The surface this antibody Fv covers on its target, a YmaF family protein from Eubacteriales, is mostly loops. A hydrophobic stretch rich in phenylalanine lies mainly against the heavy chain, while the target's N-terminus and nearby polar residues face the light chain.

Target sequence: MVNHYHFYKFNSLTGEKHSHRLTGYTEYMFGIGLFHFHVYFGTTSFNGHYHIYSGITGLPIKTAHGHKHKIAGRLNMANSHCHYYENYTHENIECTGGKILKRVLS

Starting design: VH: QVQLVQSGAEVKKPGSSVKVSCKASGGNFRFWLIHWVRQAPGQGLEWMGIIIPINGEAYYNQRFKGRVTITADESTSTAYMELSSLRSEDTAVYYCARLPNYIGSEVEGDVWGQGTLVTVSS VL: DIVMTQTPLSLSVTPGQPASISCRSSQSLLDDDGTNQVHWYLQKPGQSPQLLIYEASNRASGVPDRFSGSGSGTDFTLKISRVEAEDVGVYYCMQTESEQITFGQGTKLEIK

Modelled complex:
Amino acid sequence: MVNHYHFYKFNSLTGEKHSHRLTGYTEYMFGIGLFHFHVYFGTTSFNGHYHIYSGITGLPIKTAHGHKHKIAGRLNMANSHCHYYENYTHENIECTGGKILKRVLS
Amino acid sequence: QVQLVQSGAEVKKPGSSVKVSCKASGGNFRFWLIHWVRQAPGQGLEWMGIIIPINGEAYYNQRFKGRVTITADESTSTAYMELSSLRSEDTAVYYCARLPNYIGSEVEGDVWGQGTLVTVSS
Amino acid sequence: DIVMTQTPLSLSVTPGQPASISCRSSQSLLDDDGTNQVHWYLQKPGQSPQLLIYEASNRASGVPDRFSGSGSGTDFTLKISRVEAEDVGVYYCMQTESEQITFGQGTKLEIK
């Protein structure tokens, strides 16, 4: 199995007349094959305040060049409110060291 | 030491239900993926489904036509499998297992429960 | 569902001799990331199954190096270079390429 992670970048759903940007990289996979997920966490962009978030992805969704995962959840309470988010990761980023280089060179 | 310990053997009548428990110890249950696999006497292994305890999502073998329900309770580190509308051909040993998987950057081997014999007889 | 067909269904082997078990799938088990989603288990008499090989060719921790796996796509082989008495049991291949996980029917290994 080629272990991997995902990039994500998207805005939370608009609430309280604003939104926040979630950007980051997931942790490496948990599981194997089609039955795997990723842990993610971070802080949102600043918009007068920020939110802390954490969660797990859904299962893999096949794409033309790999797979992606659903990311959905609720930002942690901050400034007396929270936001929901729902979007997708980008496609998988394999470990770029020896494995990817070997595949390209061989 | 990582273990999966299952509930004891059961004798059931056709048409009833059975619920088997599977308690994990020695690991971080919330990040596991727990499968259920059964084996009828003298027969091979049959996959029943999987639960992802951290979000409670379960996926099932379609051959059971909705007769199986798999759940997990993070607070007790326990997974459950319930099979309804029992038939005599449901007589089998039922296993819970964490199959081989990555835990982040590491690969961990499998862990199997000891099995639970369910006998369905009229 | 992906059908997993094992051959032979039964083996009788003299200790110290090699053994080979084939597993064929009705569909390719090579995933989009280039990994074969097939695994090998041994169920010794009276025991729960135990993992031998994952992802076609990787030995699980603690598995002796006389066990090896090979193959790609639809054809996979488990080999035991020198069969020992403790290798008695039923061997299963299992695929995780589909959301409907399936096992082969099993290969019983006995000692002559």
């Amino acid at each position: 199995m080629v272990n991997h992670y995902h990039f994500y970048k998207f805005n939370s759903l608009t609430g309280e007349k604003h939104s926040h940007r979630l950007t980051g990289y997931t942790e490496y996979m948990f599981g194997i094959g089609l039955f795997h997920f990723h842990v993610y966490f971070g802080t949102t962009s600043f918009n007068g305040h920020y939110h802390i978030y954490s969660g797990i992805t859904g299962l893999p969704i096949k794409t033309a060049h790999g797979h992606k995962h659903k990311i959905a959840g609720r930002l942690n309470m901050a400034n007396s409110h929270c936001h929901y988010y729902e979007n997708y990761t980008h496609e998988n980023i394999e470990c770029t060291g020896g494995k990817i280089l070997k595949r390209v060179l061989s | 030491q990582v273990q999966l310990v299952q509930s004891g053997a059961e004798v059931k009548k056709p048409g009833s239900s059975v619920k088997v428990s599977c308690k994990a110890s020695g690991g971080n249950f919330r990040f596991w993926l727990i499968h259920w696999v059964r084996q009828a006497p003298g027969q091979g292994l049959e996959w029943m489904g999987i639960i992802i305890p951290i979000n409670g999502e379960a996926y099932y073998n379609q051959r059971f036509k909705g007769r199986v329900t798999i759940t997990a309770d993070e607070s007790t580190s326990t997974a459950y499998m319930e099979l309804s509308s029992l038939r005599s051909e449901d007589t089998a040993v039922y296993y819970c297992a964490r199959l081989p998987n990555y835990i982040g950057s590491e690969v961990e081997g499998d862990v199997w429960g000891q099995g639970t014999l369910v006998t369905v007889s009229s | 569902d992906i059908v997993m067909t094992q051959t032979p269904l039964s083996l009788s082997v003299t200790p110290g001799q090699p053994a080979s078990i084939s597993c064929r799938s009705s569909q390719s088990l090579l995933d989009d990331d280039g990994t074969n989603q097939v695994h090998w288990y041994l169920q010794k008499p009276g025991q729960s199954p135990q993992l031998l090989i994952y992802e076609a060719s990787n030995r699980a921790s603690g598995v002796p190096d006389r066990f090896s796996g090979s193959g790609s796509g639809t054809d996979f082989t488990l080999k035991i270079s020198r069969v020992e008495a403790e290798d008695v049991g039923v061997y299963y291949c299992m695929q995780t390429e589909s959301e409907q996980i399936t096992f082969g029917q099993g290969t019983k290994l006995e000692i002559k």

Every structure and outcome here comes from prediction and scoring, and none has been confirmed by experiment. Numbering is sequential along each chain. Binder residues are labelled heavy or light, and all others belong to the target.

## Step 1: light Gln37Glu

Light Gln37 in CDR-L1 grazes Met1, Ile32 and Gly33. With glutamate, predicted binding is unchanged. Light Glu37 hydrogen-bonds to the Met1 backbone, but the cost of desolvating a charge may offset that. The starting design remains the current lead.

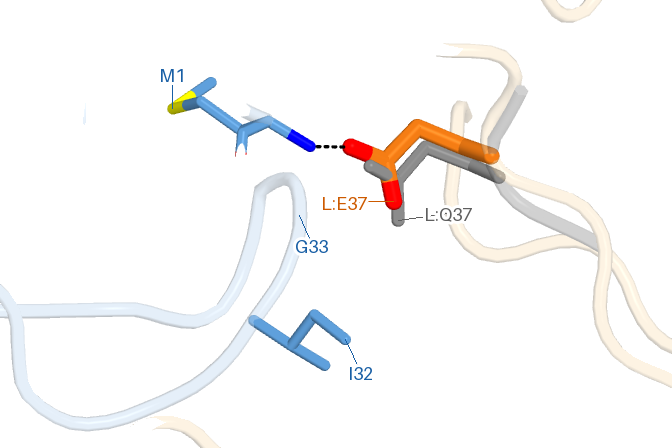
Light Gln37Glu beside Met1, Ile32 and Gly33, with the old side chain gray, the new one orange and target residues blue. Only one of the repeated predictions is pictured each time, with dashes for its possible hydrogen bonds; a bond that most other predictions lack is treated as absent in the text.

## Step 2: heavy Ile52Leu + light Asp32Glu

Heavy Ile52 in CDR-H2 rests on Phe37 and Leu59, and light Asp32 in CDR-L1 skims Lys62 and Gly66. The pair scores about level with the current lead. Heavy Leu52 keeps only Phe37 and light Glu32 only brushes Gly66, so the lost contacts appear dispensable.

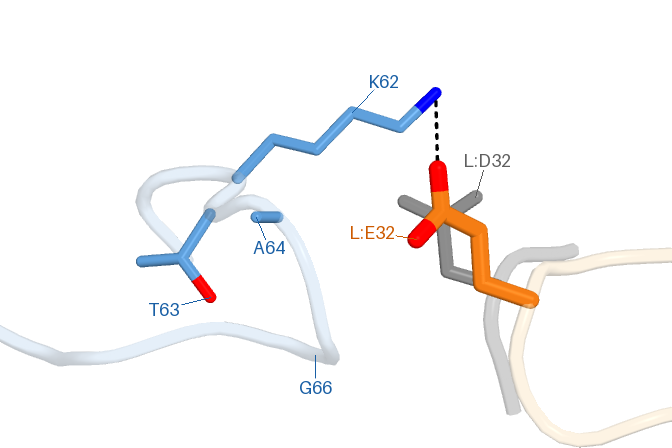
Light Asp32Glu near Lys62, Thr63, Ala64 and Gly66.

## Step 3: light Thr35Phe

Light Thr35 in CDR-L1 lies against Met1. Phenylalanine is predicted to diminish binding. The variant cannot be placed reliably on the target, so the cause is unclear.

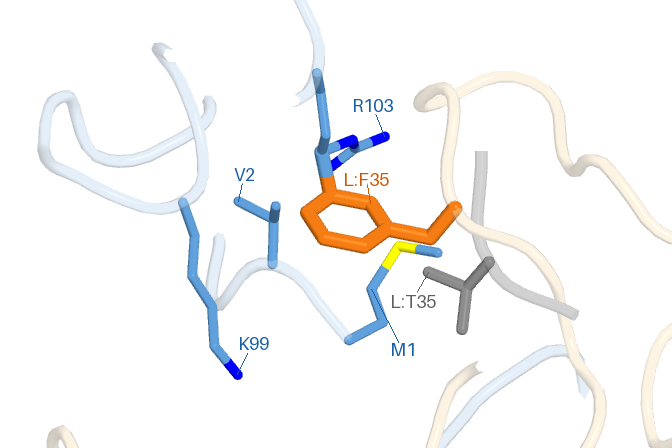
Light Thr35Phe with Met1, Val2, Lys99 and Arg103.

## Step 4: light Glu99Tyr

Light Glu99 in CDR-L3 hardly reaches Leu34 and Phe35. Computed binding goes up with tyrosine, and this variant becomes the current lead. The new side chain packs against Leu34, Phe35, Leu59 and Pro60 and hydrogen-bonds to the Pro60 backbone, while light Glu97 gains a salt bridge with Lys62. This greasy patch probably suits a hydrophobic group better than a carboxylate, which prefers water.

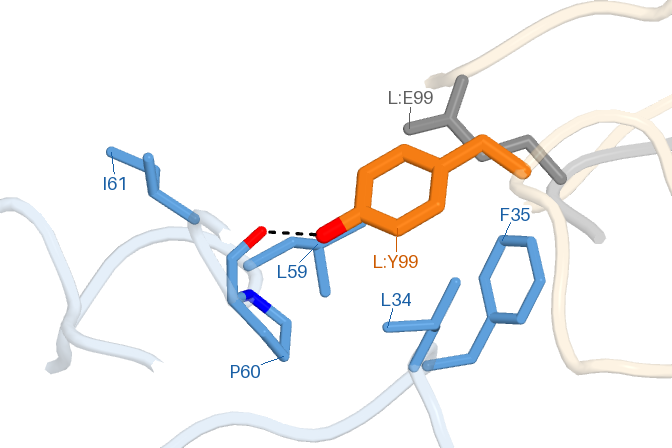
Light Glu99Tyr among Leu34, Phe35, Leu59 and Pro60.

## Step 5: heavy Ile103Val

Heavy Ile103 in CDR-H3 leans on Phe30. Valine makes little difference to the score. The shorter side chain has no lasting target contact, suggesting that this packing contributes little.

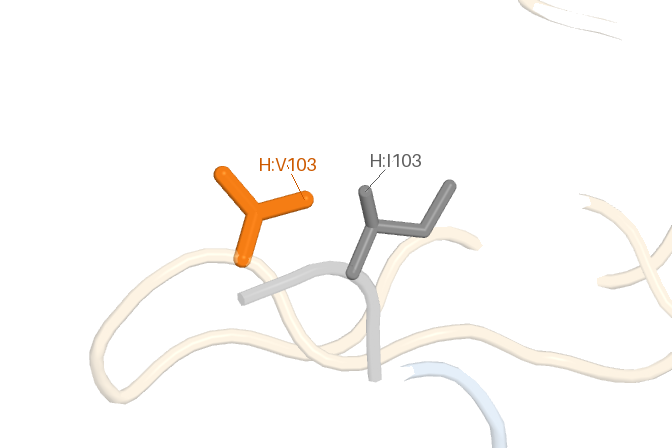
Heavy Ile103Val, with the old binder laid onto the new pose.

## Step 6: heavy Phe31Tyr + heavy Pro100Leu

Heavy Phe31 in CDR-H1 contacts Phe30, Phe37 and Val39, and heavy Pro100 in CDR-H3 grazes Ile32. Together the substitutions are computed to be neutral. Both new residues repeat the old contacts, which may be why.

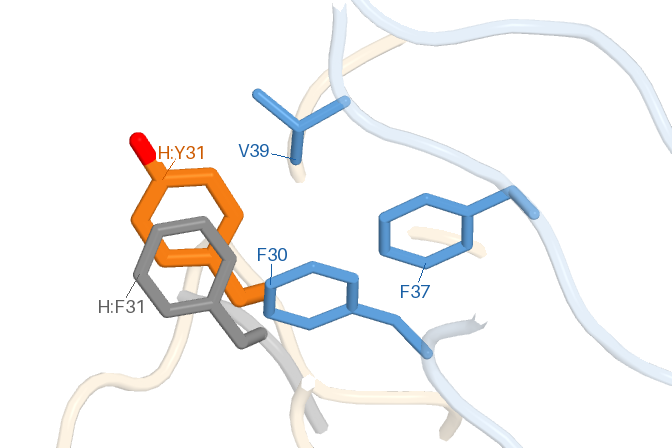
Heavy Phe31Tyr beside Phe30, Phe37 and Val39.

## Step 7: heavy Trp47Tyr + light Glu97Trp

Heavy Trp47 in the framework brushes Phe35, and light Glu97 in CDR-L3 forms the salt bridge with Lys62. Computed binding holds steady. Heavy Tyr47 keeps the faint contact and light Trp97 lies against Lys62, so packing may compensate for the lost charge pair.

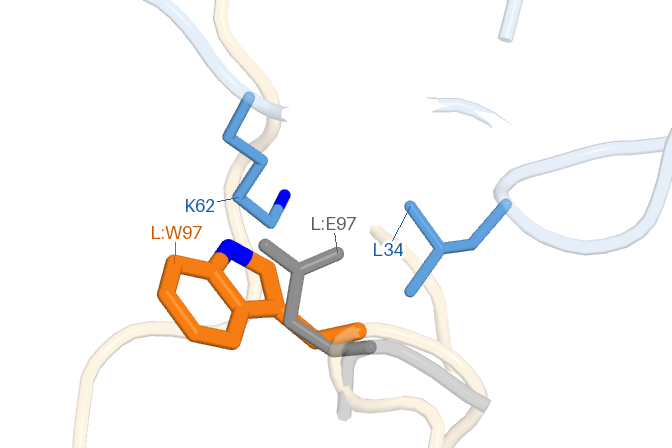
Light Glu97Trp with Leu34 and Lys62.

## Step 8: light Asp33Thr

Light Asp33 in CDR-L1 touches Met1 and Val2, hydrogen-bonds to the Val2 backbone and sits close to Glu94. Threonine is superior by the score and is carried forward. It keeps those contacts and packs against Glu94, while light Asp32 gains a hydrogen bond to His67. The likely benefit is relief of repulsion between two carboxylates without sacrificing the backbone bond.

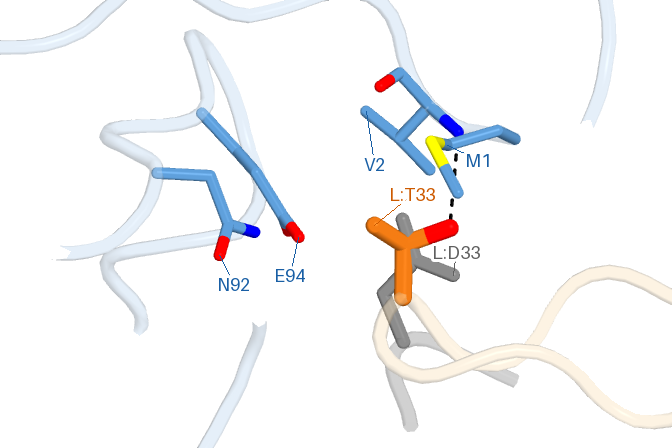
Light Asp33Thr among Met1, Val2, Asn92 and Glu94.

## Step 9: heavy Phe31Tyr + heavy Asn101Gln

In the current lead, heavy Phe31 rests on Phe30, and heavy Asn101 in CDR-H3 hydrogen-bonds to the Gly31 backbone. The pair is predicted to boost binding, and both substitutions are kept. Heavy Tyr31 stays on Phe30, heavy Gln101 packs against Gly31, and heavy Ile54 gains contact with Phe37. A closer fit may be responsible, but neither substitution is tested alone, so neither can take the credit.

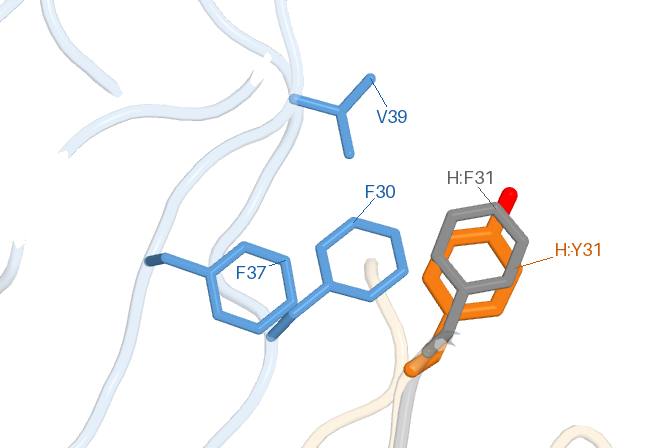
Heavy Phe31Tyr with Phe30, Phe37 and Val39.

## Step 10: heavy Ile103Thr

Heavy Ile103 still leans on Phe30. Threonine leaves predicted binding about the same. Also branched at its beta carbon, it retains the contact, and its hydroxyl seems to be tolerated.

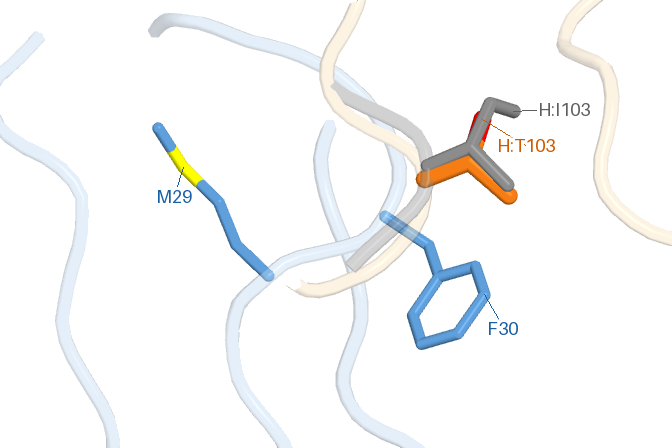
Heavy Ile103Thr beside Met29 and Phe30.

## Step 11: light Thr35Trp + light Asn36Trp

Light Thr35 touches Met1, while its neighbor light Asn36 has no stable target contact. The variant roughly ties with the current lead by the score. Light Trp35 reaches Met1, Val2 and Lys102, and light Trp36 remains unengaged. Since a large ring is accommodated here, bulk alone is unlikely to explain step 3.

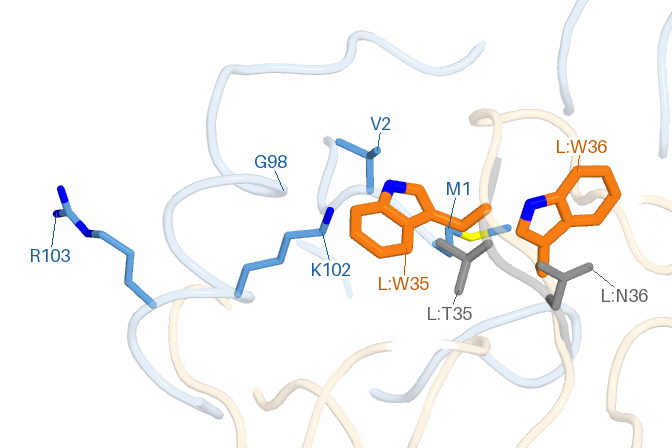
Light Thr35Trp + light Asn36Trp near Met1, Val2 and Lys102.

## Step 12: light Asp32Leu + light Gly34Ile

Light Asp32 contacts Gly66 and hydrogen-bonds to His67, whereas light Gly34, also in CDR-L1, has no regular partner. Predicted binding is essentially unchanged. Light Leu32 only skims Ala64 and light Thr33 loses its bond to Val2, but light Ile34 meets Met1 and Leu34. Gains and losses plausibly cancel.

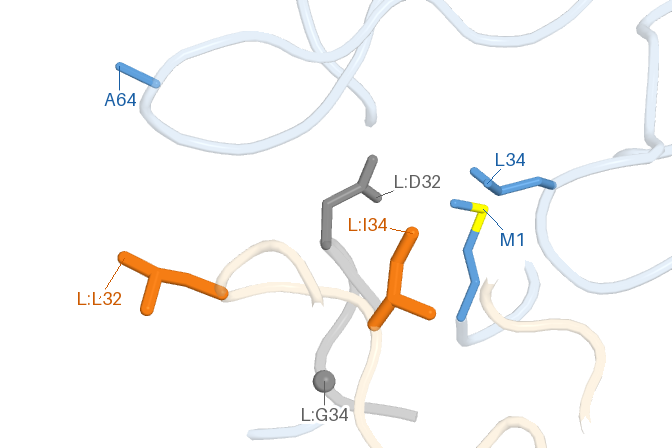
Light Asp32Leu + light Gly34Ile near Met1, Leu34 and Ala64, with the old binder laid onto the new pose.

## Step 13: heavy Ile50Trp

Heavy Ile50 in CDR-H2 sits against Phe35. Tryptophan is computed to be unfavorable. It reaches both Phe35 and Leu59, but heavy Trp47 loses Phe35, heavy Ile54 loses Phe37 and heavy Tyr102 loses Ile32. The large ring probably crowds an already well-fitted region.

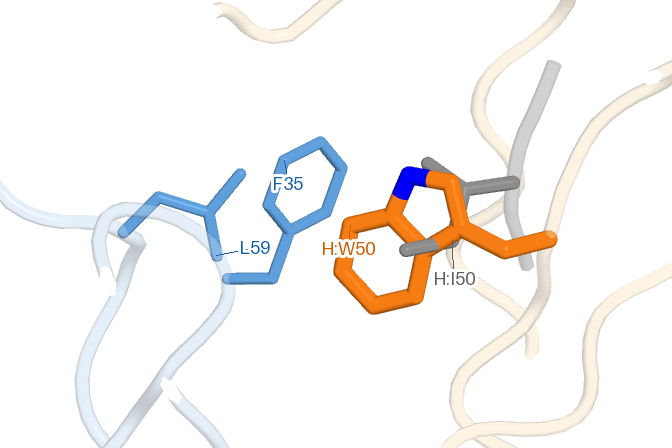
Heavy Ile50Trp beside Phe35 and Leu59.

## Step 14: light Gln37Val

Light Gln37 now rests against Gly33. The score hardly moves with valine, which only grazes that glycine. Taken with step 1, this suggests that little depends on this side chain.

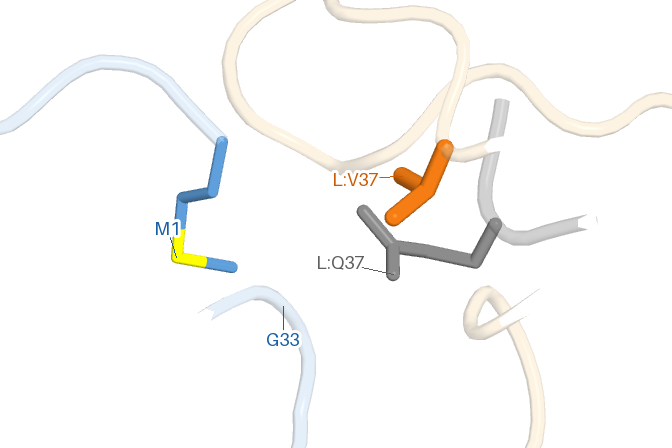
Light Gln37Val with Met1 and Gly33.

## Step 15: heavy Val107Tyr

Heavy Val107 in CDR-H3 makes no consistent contact with the target. Predicted binding is improved by tyrosine, which joins the current lead. The ring only brushes Ile32, but heavy Tyr59 regains Phe35 and light Thr35 hydrogen-bonds to the Met1 backbone. The effect may be indirect, as the new residue's own contacts do not explain it.

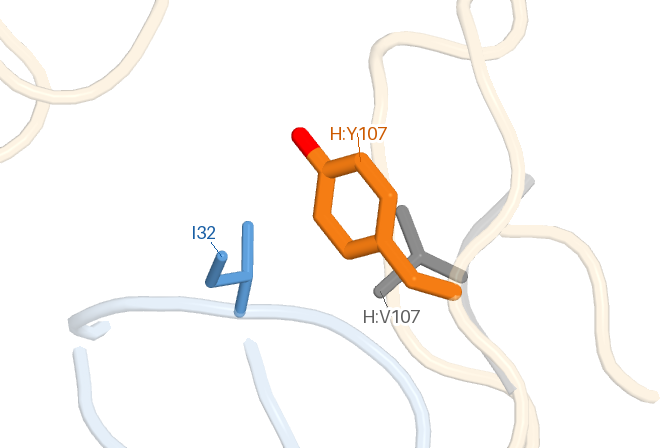
Heavy Val107Tyr near Ile32.

## Step 16: light Tyr99Ile

Light Tyr99 covers Leu34 and Phe35 and hydrogen-bonds to the Pro60 backbone. Computed binding stays level with isoleucine, so tyrosine is retained. Light Ile99 keeps the packing without the hydrogen bond, which points to hydrophobic contact as the main need here.

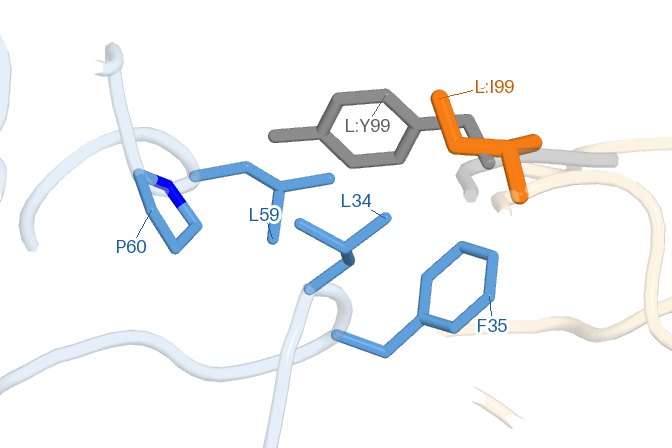
Light Tyr99Ile among Leu34, Phe35, Leu59 and Pro60.

## The resulting design

The best design is the variant from step 15, carrying heavy Phe31Tyr + Asn101Gln + Val107Tyr and light Asp33Thr + Glu99Tyr. It is far superior to the start by the score, and its interface is predicted with confidence.

Final design: VH: QVQLVQSGAEVKKPGSSVKVSCKASGGNFRYWLIHWVRQAPGQGLEWMGIIIPINGEAYYNQRFKGRVTITADESTSTAYMELSSLRSEDTAVYYCARLPQYIGSEYEGDVWGQGTLVTVSS VL: DIVMTQTPLSLSVTPGQPASISCRSSQSLLDDTGTNQVHWYLQKPGQSPQLLIYEASNRASGVPDRFSGSGSGTDFTLKISRVEAEDVGVYYCMQTESYQITFGQGTKLEIK

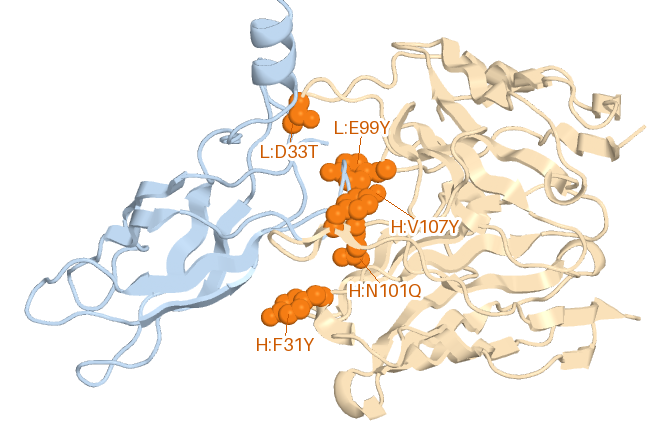
The whole final complex, with the target pale blue, the binder pale orange and side chains that differ from the start as orange spheres.

## What this target wants

The predictions favor hydrophobic coverage of the target loop from Phe30 to Phe37. Heavy Leu33, Trp47, Ile50 and Tyr59 surround the target's Phe35 together with light Ile101, while heavy Ile52 and Ile54 meet its Phe37. Light position 99 does better with a hydrophobic side chain, aromatic or aliphatic, than with glutamate. Heavy Tyr102 and Gly104 pair with the target backbone at Gly31 and Met29. Around them, the score prefers heavy Tyr107 and the combination of heavy Tyr31 with heavy Gln101.

At the target's N-terminus, the modelled interface uses hydrogen bonds to the backbone, and a small, neutral polar residue is favored at light position 33. The predictions argue against an acid there beside Glu94, tryptophan at heavy position 50 and, for unclear reasons, phenylalanine at light position 35. Heavy position 103 and light position 37 tolerate the alternatives tried, with no computed gain.